User: The target is an ABM domain-containing protein from Candidatus Tectomicrobia.

Target sequence: MLTFTAKLTIKAGYEDEFECIMRMAVPKVREEPGNHAYIFHRSTDNPRVFMFYEVYENEEAFTAHRAHLKEMGIDLRALLDGSPALEFYEKLL

Starting nanobody, numbered sequentially: QVQLQQSGGGLVQAGGSLRLSCAASGRNFRLRDMGWFRQAPGKEREFVGGISSTGTTITYADSVRGRFTISRDDAKATVYLQMNSLKPEDTAVYYCATAITLWGFTRESDFNIWGQGTQVTVSS

Here is the predicted structure of the unmutated complex.
Amino acid sequence: MLTFTAKLTIKAGYEDEFECIMRMAVPKVREEPGNHAYIFHRSTDNPRVFMFYEVYENEEAFTAHRAHLKEMGIDLRALLDGSPALEFYEKLL
Amino acid sequence: QVQLQQSGGGLVQAGGSLRLSCAASGRNFRLRDMGWFRQAPGKEREFVGGISSTGTTITYADSVRGRFTISRDDAKATVYLQMNSLKPEDTAVYYCATAITLWGFTRESDFNIWGQGTQVTVSS
């Protein structure tokens, strides 16, 4: 299992557009055969910061997820303030 | 977190070749897009080229296309920049960089982890 959090900072003024796009995309991501969790969060302190909790079967499943976002026509580069920050975790229990 | 360790620079005559290496520590190298940038004295850092995590997309700046080749070795967690037909204009500090991007890897802002830099000097 590949487990990580992805923290995204959105350019000022694009927060609602980003949320709208991802609210549409999240159910489609959850349909991916290799996705085990995809939970979308907004920071309570900074309205420009969002976080996804993500679990995939393996690296190939995450690679397929990245391709799936591209196929859906989701291109968030214009909305992002920098690249996503990922932190990886090992499940202990 | 991931750290990048660069090697392979130095002094070379115009028309010569050098191979730069950039080794990544930690896990998940196969998920990482890798980029090469350079900065000449008094200039802003510029994109040289990049390679996707899968190795299937490779992009070069116009100034190096046909002379430089990027490759990756996932078993060694290493990316390479093969520089051929070097010109004095290629003299710079070369940086490797990485991120797990979702859409692109050609801009400095696409990367959030950087190597220490390697000097390349091309003499006439």

Advisor: All structures and binding outcomes here are computed, not measured.

User: Can Trp103 to Val in the binder's CDR3 be regarded as beneficial?

Advisor: No, it is predicted to be inconsequential, so the starting design remains the incumbent. Valine gives up a hydrogen bond to the target's Ile74 backbone and contact with Leu80, but still touches Leu76 and Arg77. Binder Leu102 now reaches Leu76, perhaps compensating.

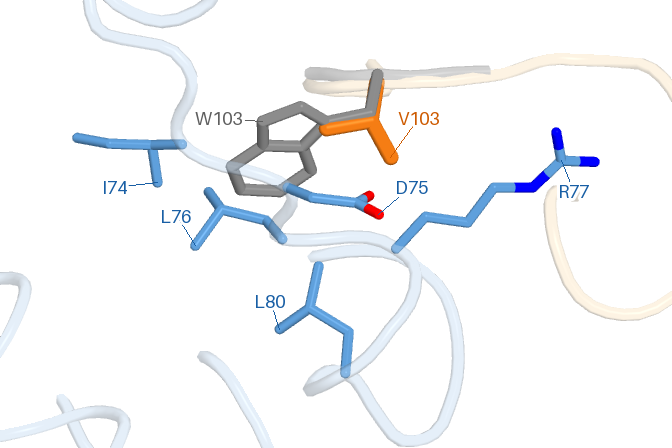
Trp103 to Val near target Ile74, Leu76, Arg77 and Leu80, with the old side chain gray, the new orange and the target blue. The close-ups each come from a single predicted structure, whose polar contacts are dashed; only those that persist from model to model count as bonds in the text.

User: Describe how a variant with Thr101 to Asp, Leu102 to Lys, Asp110 to Leu and Phe111 to Leu compares.

Advisor: It is predicted to bind far more weakly, and no reliable pose emerges. These CDR3 replacements put a charge where leucine met target Pro84 and remove the acid paired with target Arg77. Either could hurt, but their effects cannot be separated.

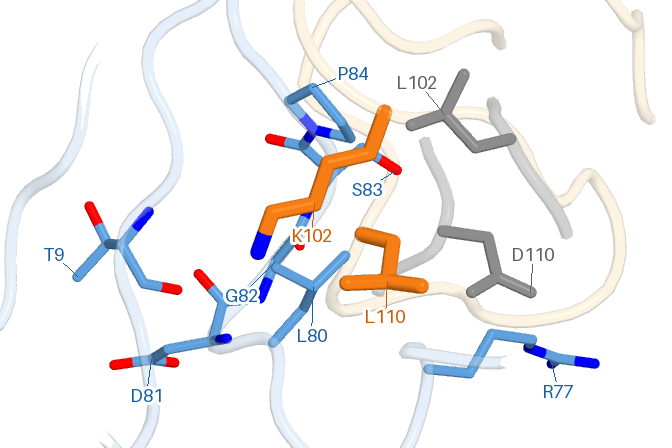
Leu102 to Lys and Asp110 to Leu, overlaid on the incumbent's pose near target Arg77 and Pro84.

User: True or false: Ser109 to His would boost affinity.

Advisor: False; predicted affinity stays about level, and the incumbent stands. Both side chains merely graze target Ser83, suggesting this CDR3 position contributes little.

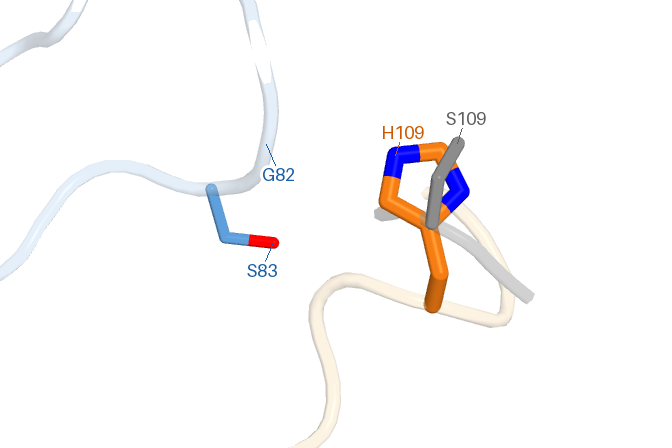
Ser109 to His beside target Gly82 and Ser83.

User: Is Asn28 to Tyr in CDR1 beneficial?

Advisor: Yes, the predicted gain is large, making this the incumbent. Asparagine touched only target Phe88, while tyrosine also covers Leu2. An aromatic ring probably suits this hydrophobic patch better than a small amide. Binder Leu102 also gains contact with target Phe4.

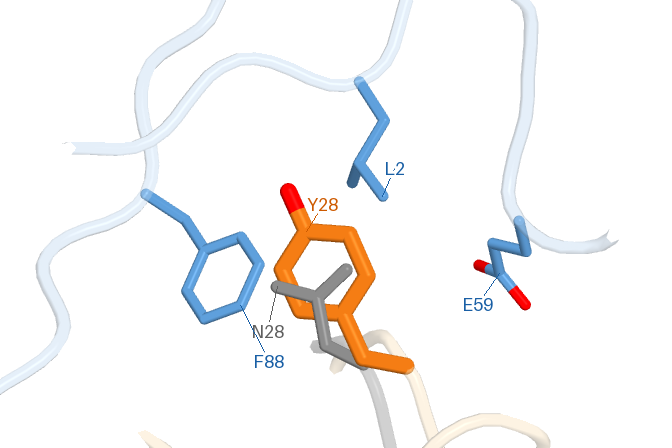
Asn28 to Tyr with target Leu2, Glu59 and Phe88.

User: How does Ser53 to Gly compare with the new incumbent?

Advisor: It is expected to bind more weakly. The CDR2 serine hydrogen-bonds to target Arg66, whereas glycine makes no lasting contact. The missing hydroxyl is the likely cost.

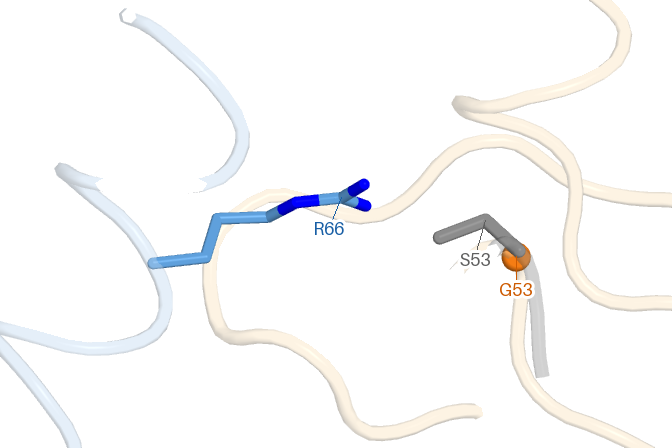
Ser53 to Gly beside target Arg66.

User: True or false: Leu31 to Ile would raise affinity.

Advisor: True, predicted affinity goes up, and the replacement is kept. This CDR1 residue still lies against target Glu59 and Phe62, with its backbone bonded to Arg66. Isoleucine adds contact with Phe88, so its branching may fit this spot better.

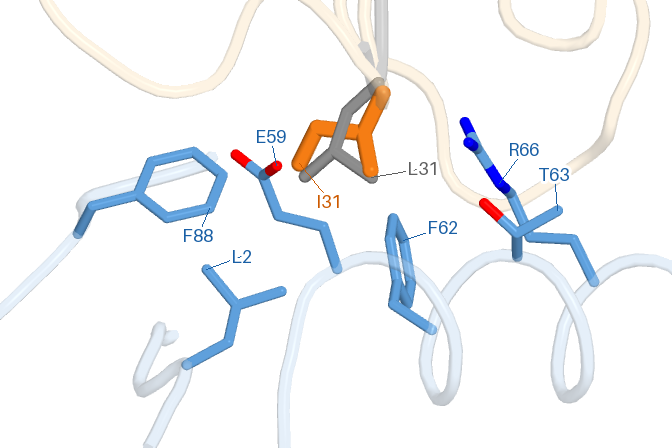
Leu31 to Ile among target Glu59, Phe62, Arg66 and Phe88.

User: Do Ile31 to Leu, Arg32 to Met, Thr101 to Pro and Thr106 to Gly help together?

Advisor: No, they are predicted to be severely detrimental, leaving no dependable pose. Binder residues 32 and 106 had no stable target contacts, but Thr101 bonded to target Arg66 through its backbone. Proline could distort that stretch of CDR3, though it is not tested alone.

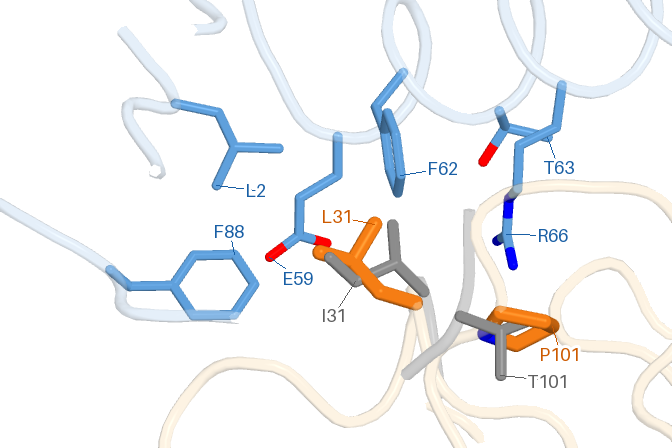
Ile31 to Leu and Thr101 to Pro near target Phe62 and Arg66.

User: Describe how Asp110 to Trp compares with the incumbent.

Advisor: Predicted binding is far weaker. Tryptophan trades a hydrogen bond to target Ser83 for packing against Arg77, Leu80 and Pro84. Meanwhile, binder Leu102 loses target Phe4, and binder Arg107 loses Arg77 and Gly82. The bulky ring may unsettle the surrounding loop.

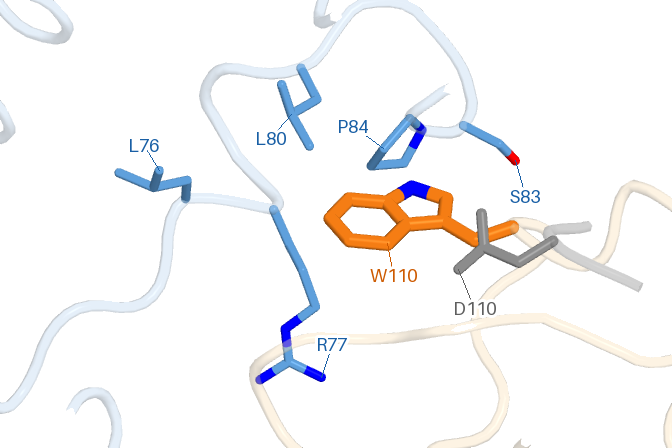
Asp110 to Trp with target Arg77, Leu80, Ser83 and Pro84.

User: True or false: Ile31 to Met would boost affinity.

Advisor: False; predicted affinity goes down. The longer side chain additionally reaches target Leu2, but the backbone hydrogen bond to Arg66 disappears, as does binder Leu102's contact with target Phe4. Those losses apparently outweigh the reach.

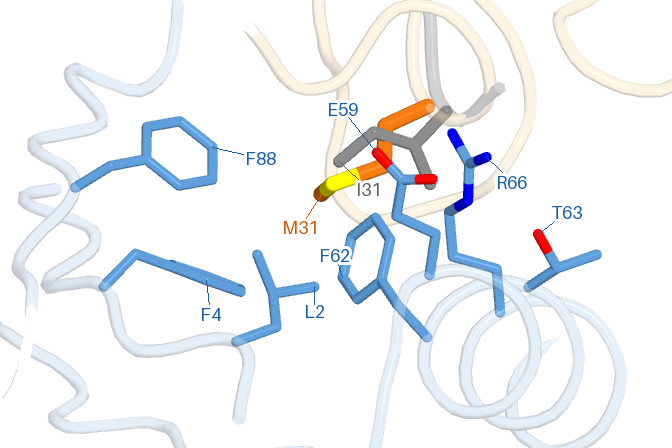
Ile31 to Met among target Leu2, Phe62, Arg66 and Phe88.

User: Can Ile31 to Leu, Thr101 to Gln, Thr106 to Ala and Asp110 to Trp be regarded as beneficial together?

Advisor: Yes, binding is predicted to improve, and all four enter the incumbent. Trp110 lies across target Arg77, Leu80, Gly82, Ser83 and Pro84, while binder Trp103 gains target Phe18, Ile74 and Asp75. Leu31 gives up Phe88, but it and Gln101 keep their backbone bonds to target Arg66. Ala106 stays clear of the target. Since Trp110 alone was unfavorable, its value seems to depend on its companions, and no single replacement earns the credit.

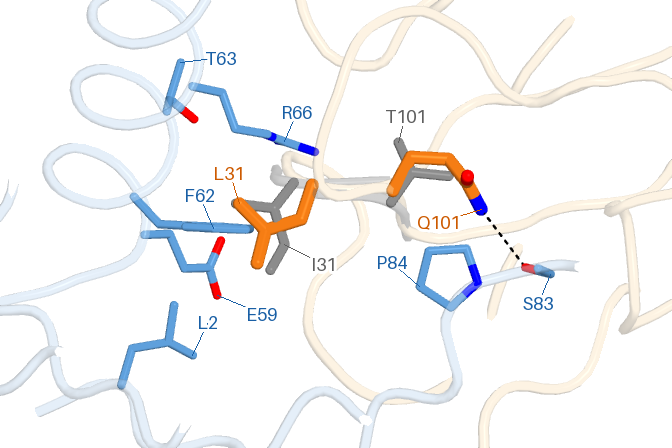
Ile31 to Leu and Thr101 to Gln near target Phe62, Arg66 and Pro84.

User: How does Arg30 to His compare?

Advisor: It is predicted to bind more weakly. Both CDR1 residues only brush target Glu59 and Arg66, so contacts do not explain this. Losing positive charge near Glu59 is one possibility.

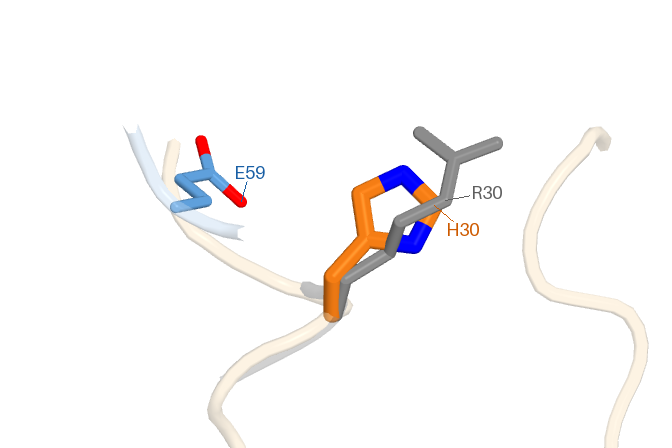
Arg30 to His beside target Glu59.

User: True or false: Tyr28 to Lys would raise affinity.

Advisor: False; predicted affinity falls sharply, and the pose becomes uncertain. Tyrosine rested on target Leu2, Glu59 and Phe88. A flexible, charged lysine is probably a poor cover for this largely hydrophobic surface, even with a glutamate nearby.

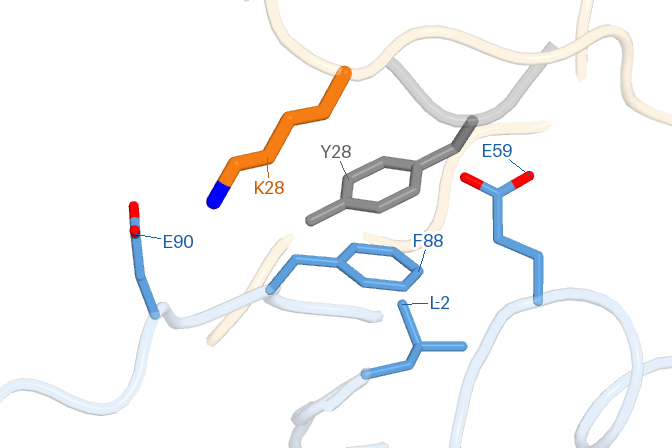
Tyr28 to Lys, overlaid on the incumbent's pose near target Leu2, Glu59 and Phe88.

User: Are Leu31 to Phe, Thr54 to Val, Gly104 to Leu and Arg107 to Lys beneficial together?

Advisor: No, they are predicted to be strongly detrimental, with no trustworthy pose. Phenylalanine might crowd target Phe62, and leucine might restrict CDR3 where glycine skimmed target Arg77. Thr54 hardly touched the target, while Arg107 leaned on Arg77. The cause remains unresolved.

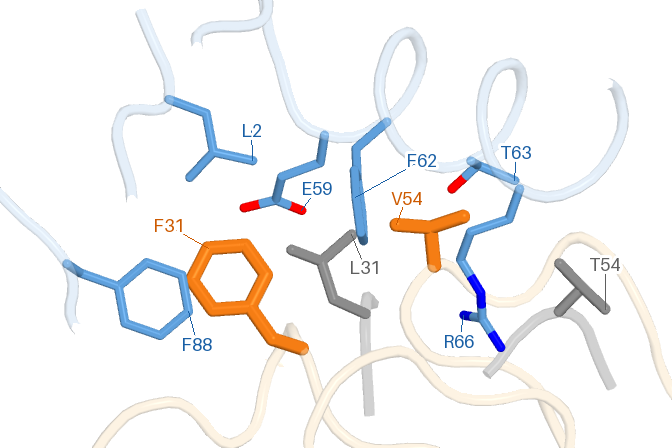
Leu31 to Phe and Thr54 to Val near target Phe62 and Thr63.

User: Describe how Arg30 to Thr, Leu31 to Val, Trp103 to Tyr and Phe105 to Leu fare together.

Advisor: Modelled binding is far weaker. Thr30 gains a hydrogen bond to target Glu59, and positions 31 and 105 keep their contacts. However, Trp103 nestled among target Leu8, Phe18, Leu69, Ile74, Leu76 and Leu80, whereas tyrosine meets polar Lys70, Asp75 and Arg77. Leaving that pocket is a plausible, unisolated cause. Valine was tolerated here earlier, but before tryptophan had such extensive contacts.

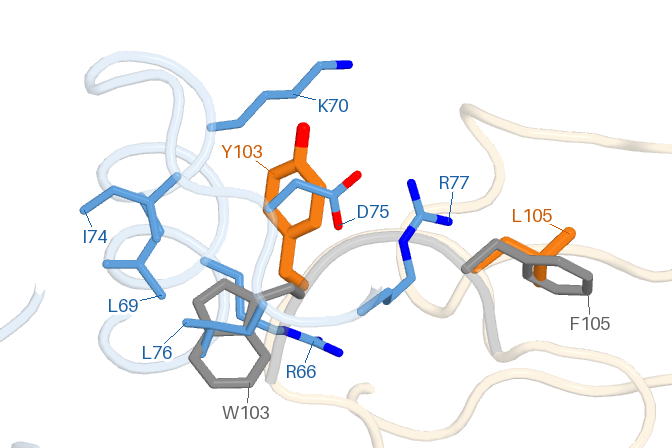
Trp103 to Tyr and Phe105 to Leu near target Leu69, Ile74 and Arg77.

User: True or false: Phe105 to Asp would boost affinity.

Advisor: False; predicted affinity drops steeply. The backbone hydrogen bond to target Arg77 survives, so contacts offer no explanation. The ring may support CDR3's shape in a way a small acid cannot.

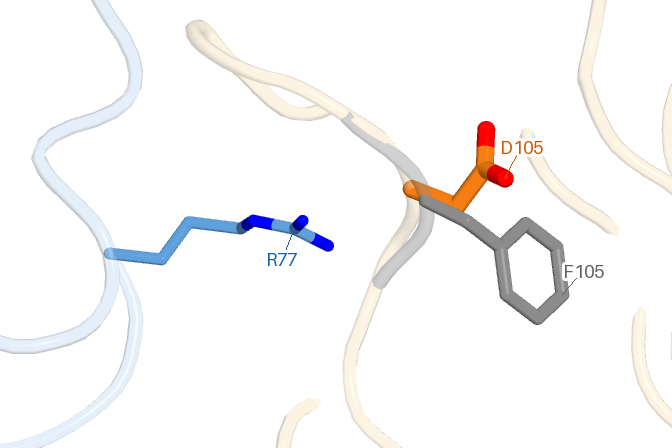
Phe105 to Asp beside target Arg77.

User: Can Trp110 to Gly be regarded as beneficial?

Advisor: No, the predicted loss is large. The ring's broad contact from target Arg77 to Pro84 shrinks to a glancing touch on Ser83, and binder Arg107 loses Arg77. In this loop context, tryptophan appears important.

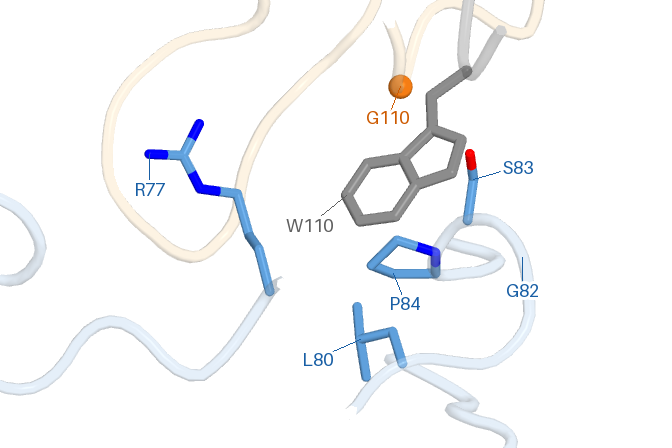
Trp110 to Gly with target Arg77, Leu80, Ser83 and Pro84.

User: How does a variant with Arg30 to Gly, Ser53 to Ile, Thr54 to Leu and Arg107 to Glu compare?

Advisor: It is expected to bind much more weakly. Ile53 and Leu54 pack against target Thr63, and Gly30's backbone bonds to Glu59. Target Arg66 loses its hydrogen bonds to binder positions 31 and 53, though it gains bonds to binder Asp33 and Trp103. Glu107 scarcely reaches target Arg77 despite their opposite charges. The rearrangement around Arg66 may contribute, but blame cannot be assigned.

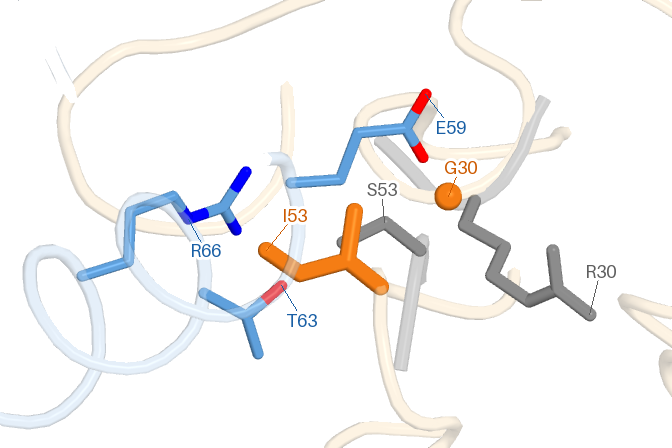
Ser53 to Ile and Arg30 to Gly near target Glu59, Thr63 and Arg66.

User: True or false: Tyr28 to Trp would raise affinity.

Advisor: False; predicted affinity goes down. Both rings contact target Leu2, Glu59 and Phe88, leaving the difference unexplained. Tyrosine may simply match the patch's shape better.

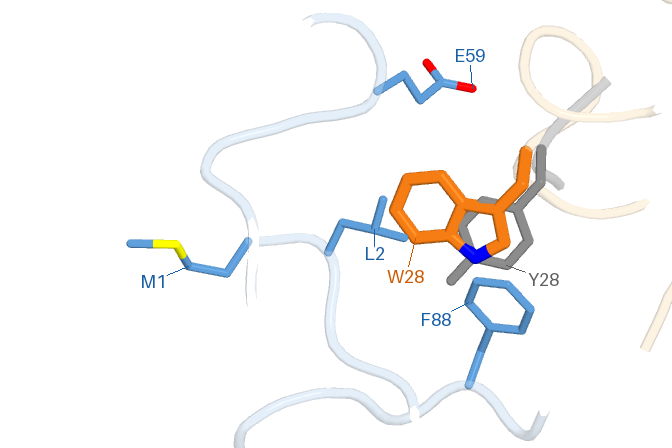
Tyr28 to Trp with target Leu2, Glu59 and Phe88.

User: Which design is best overall, and what does this target want?

Advisor: The best carries Asn28 to Tyr, Thr101 to Gln, Thr106 to Ala and Asp110 to Trp, with position 31 back at leucine. It is predicted to bind far better than the start, with a confidently modelled interface.

Final sequence: QVQLQQSGGGLVQAGGSLRLSCAASGRYFRLRDMGWFRQAPGKEREFVGGISSTGTTITYADSVRGRFTISRDDAKATVYLQMNSLKPEDTAVYYCATAIQLWGFARESWFNIWGQGTQVTVSS

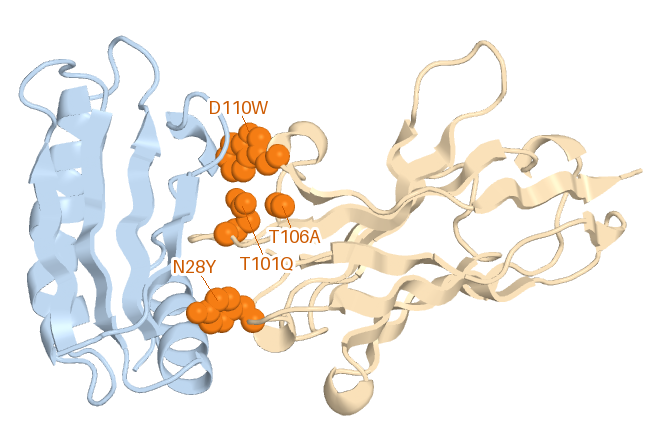
The final complex, with the target pale blue, the binder pale orange and side chains differing from the start as orange spheres.

The predictions favor hydrophobic coverage around a polar anchor. In CDR1, that means tyrosine at 28 over target Leu2 and Phe88, leucine or isoleucine at 31 against Phe62, and arginine over histidine at 30. Target Arg66 is the anchor, hydrogen-bonded by binder Ser53 and the backbones of 31 and 101.

In CDR3, the favored design sets aliphatic Ile100 and Leu102 on the target's strands, Trp103 in the pocket around target Phe18, and Phe105 and Arg107 beside target Arg77. Tryptophan at 110 covers target Leu80 and Pro84, but is favored only with its accompanying replacements.

The predictions argue against lysine or tryptophan at binder position 28, methionine at 31, aspartate at 105, and glycine at 53 or 110.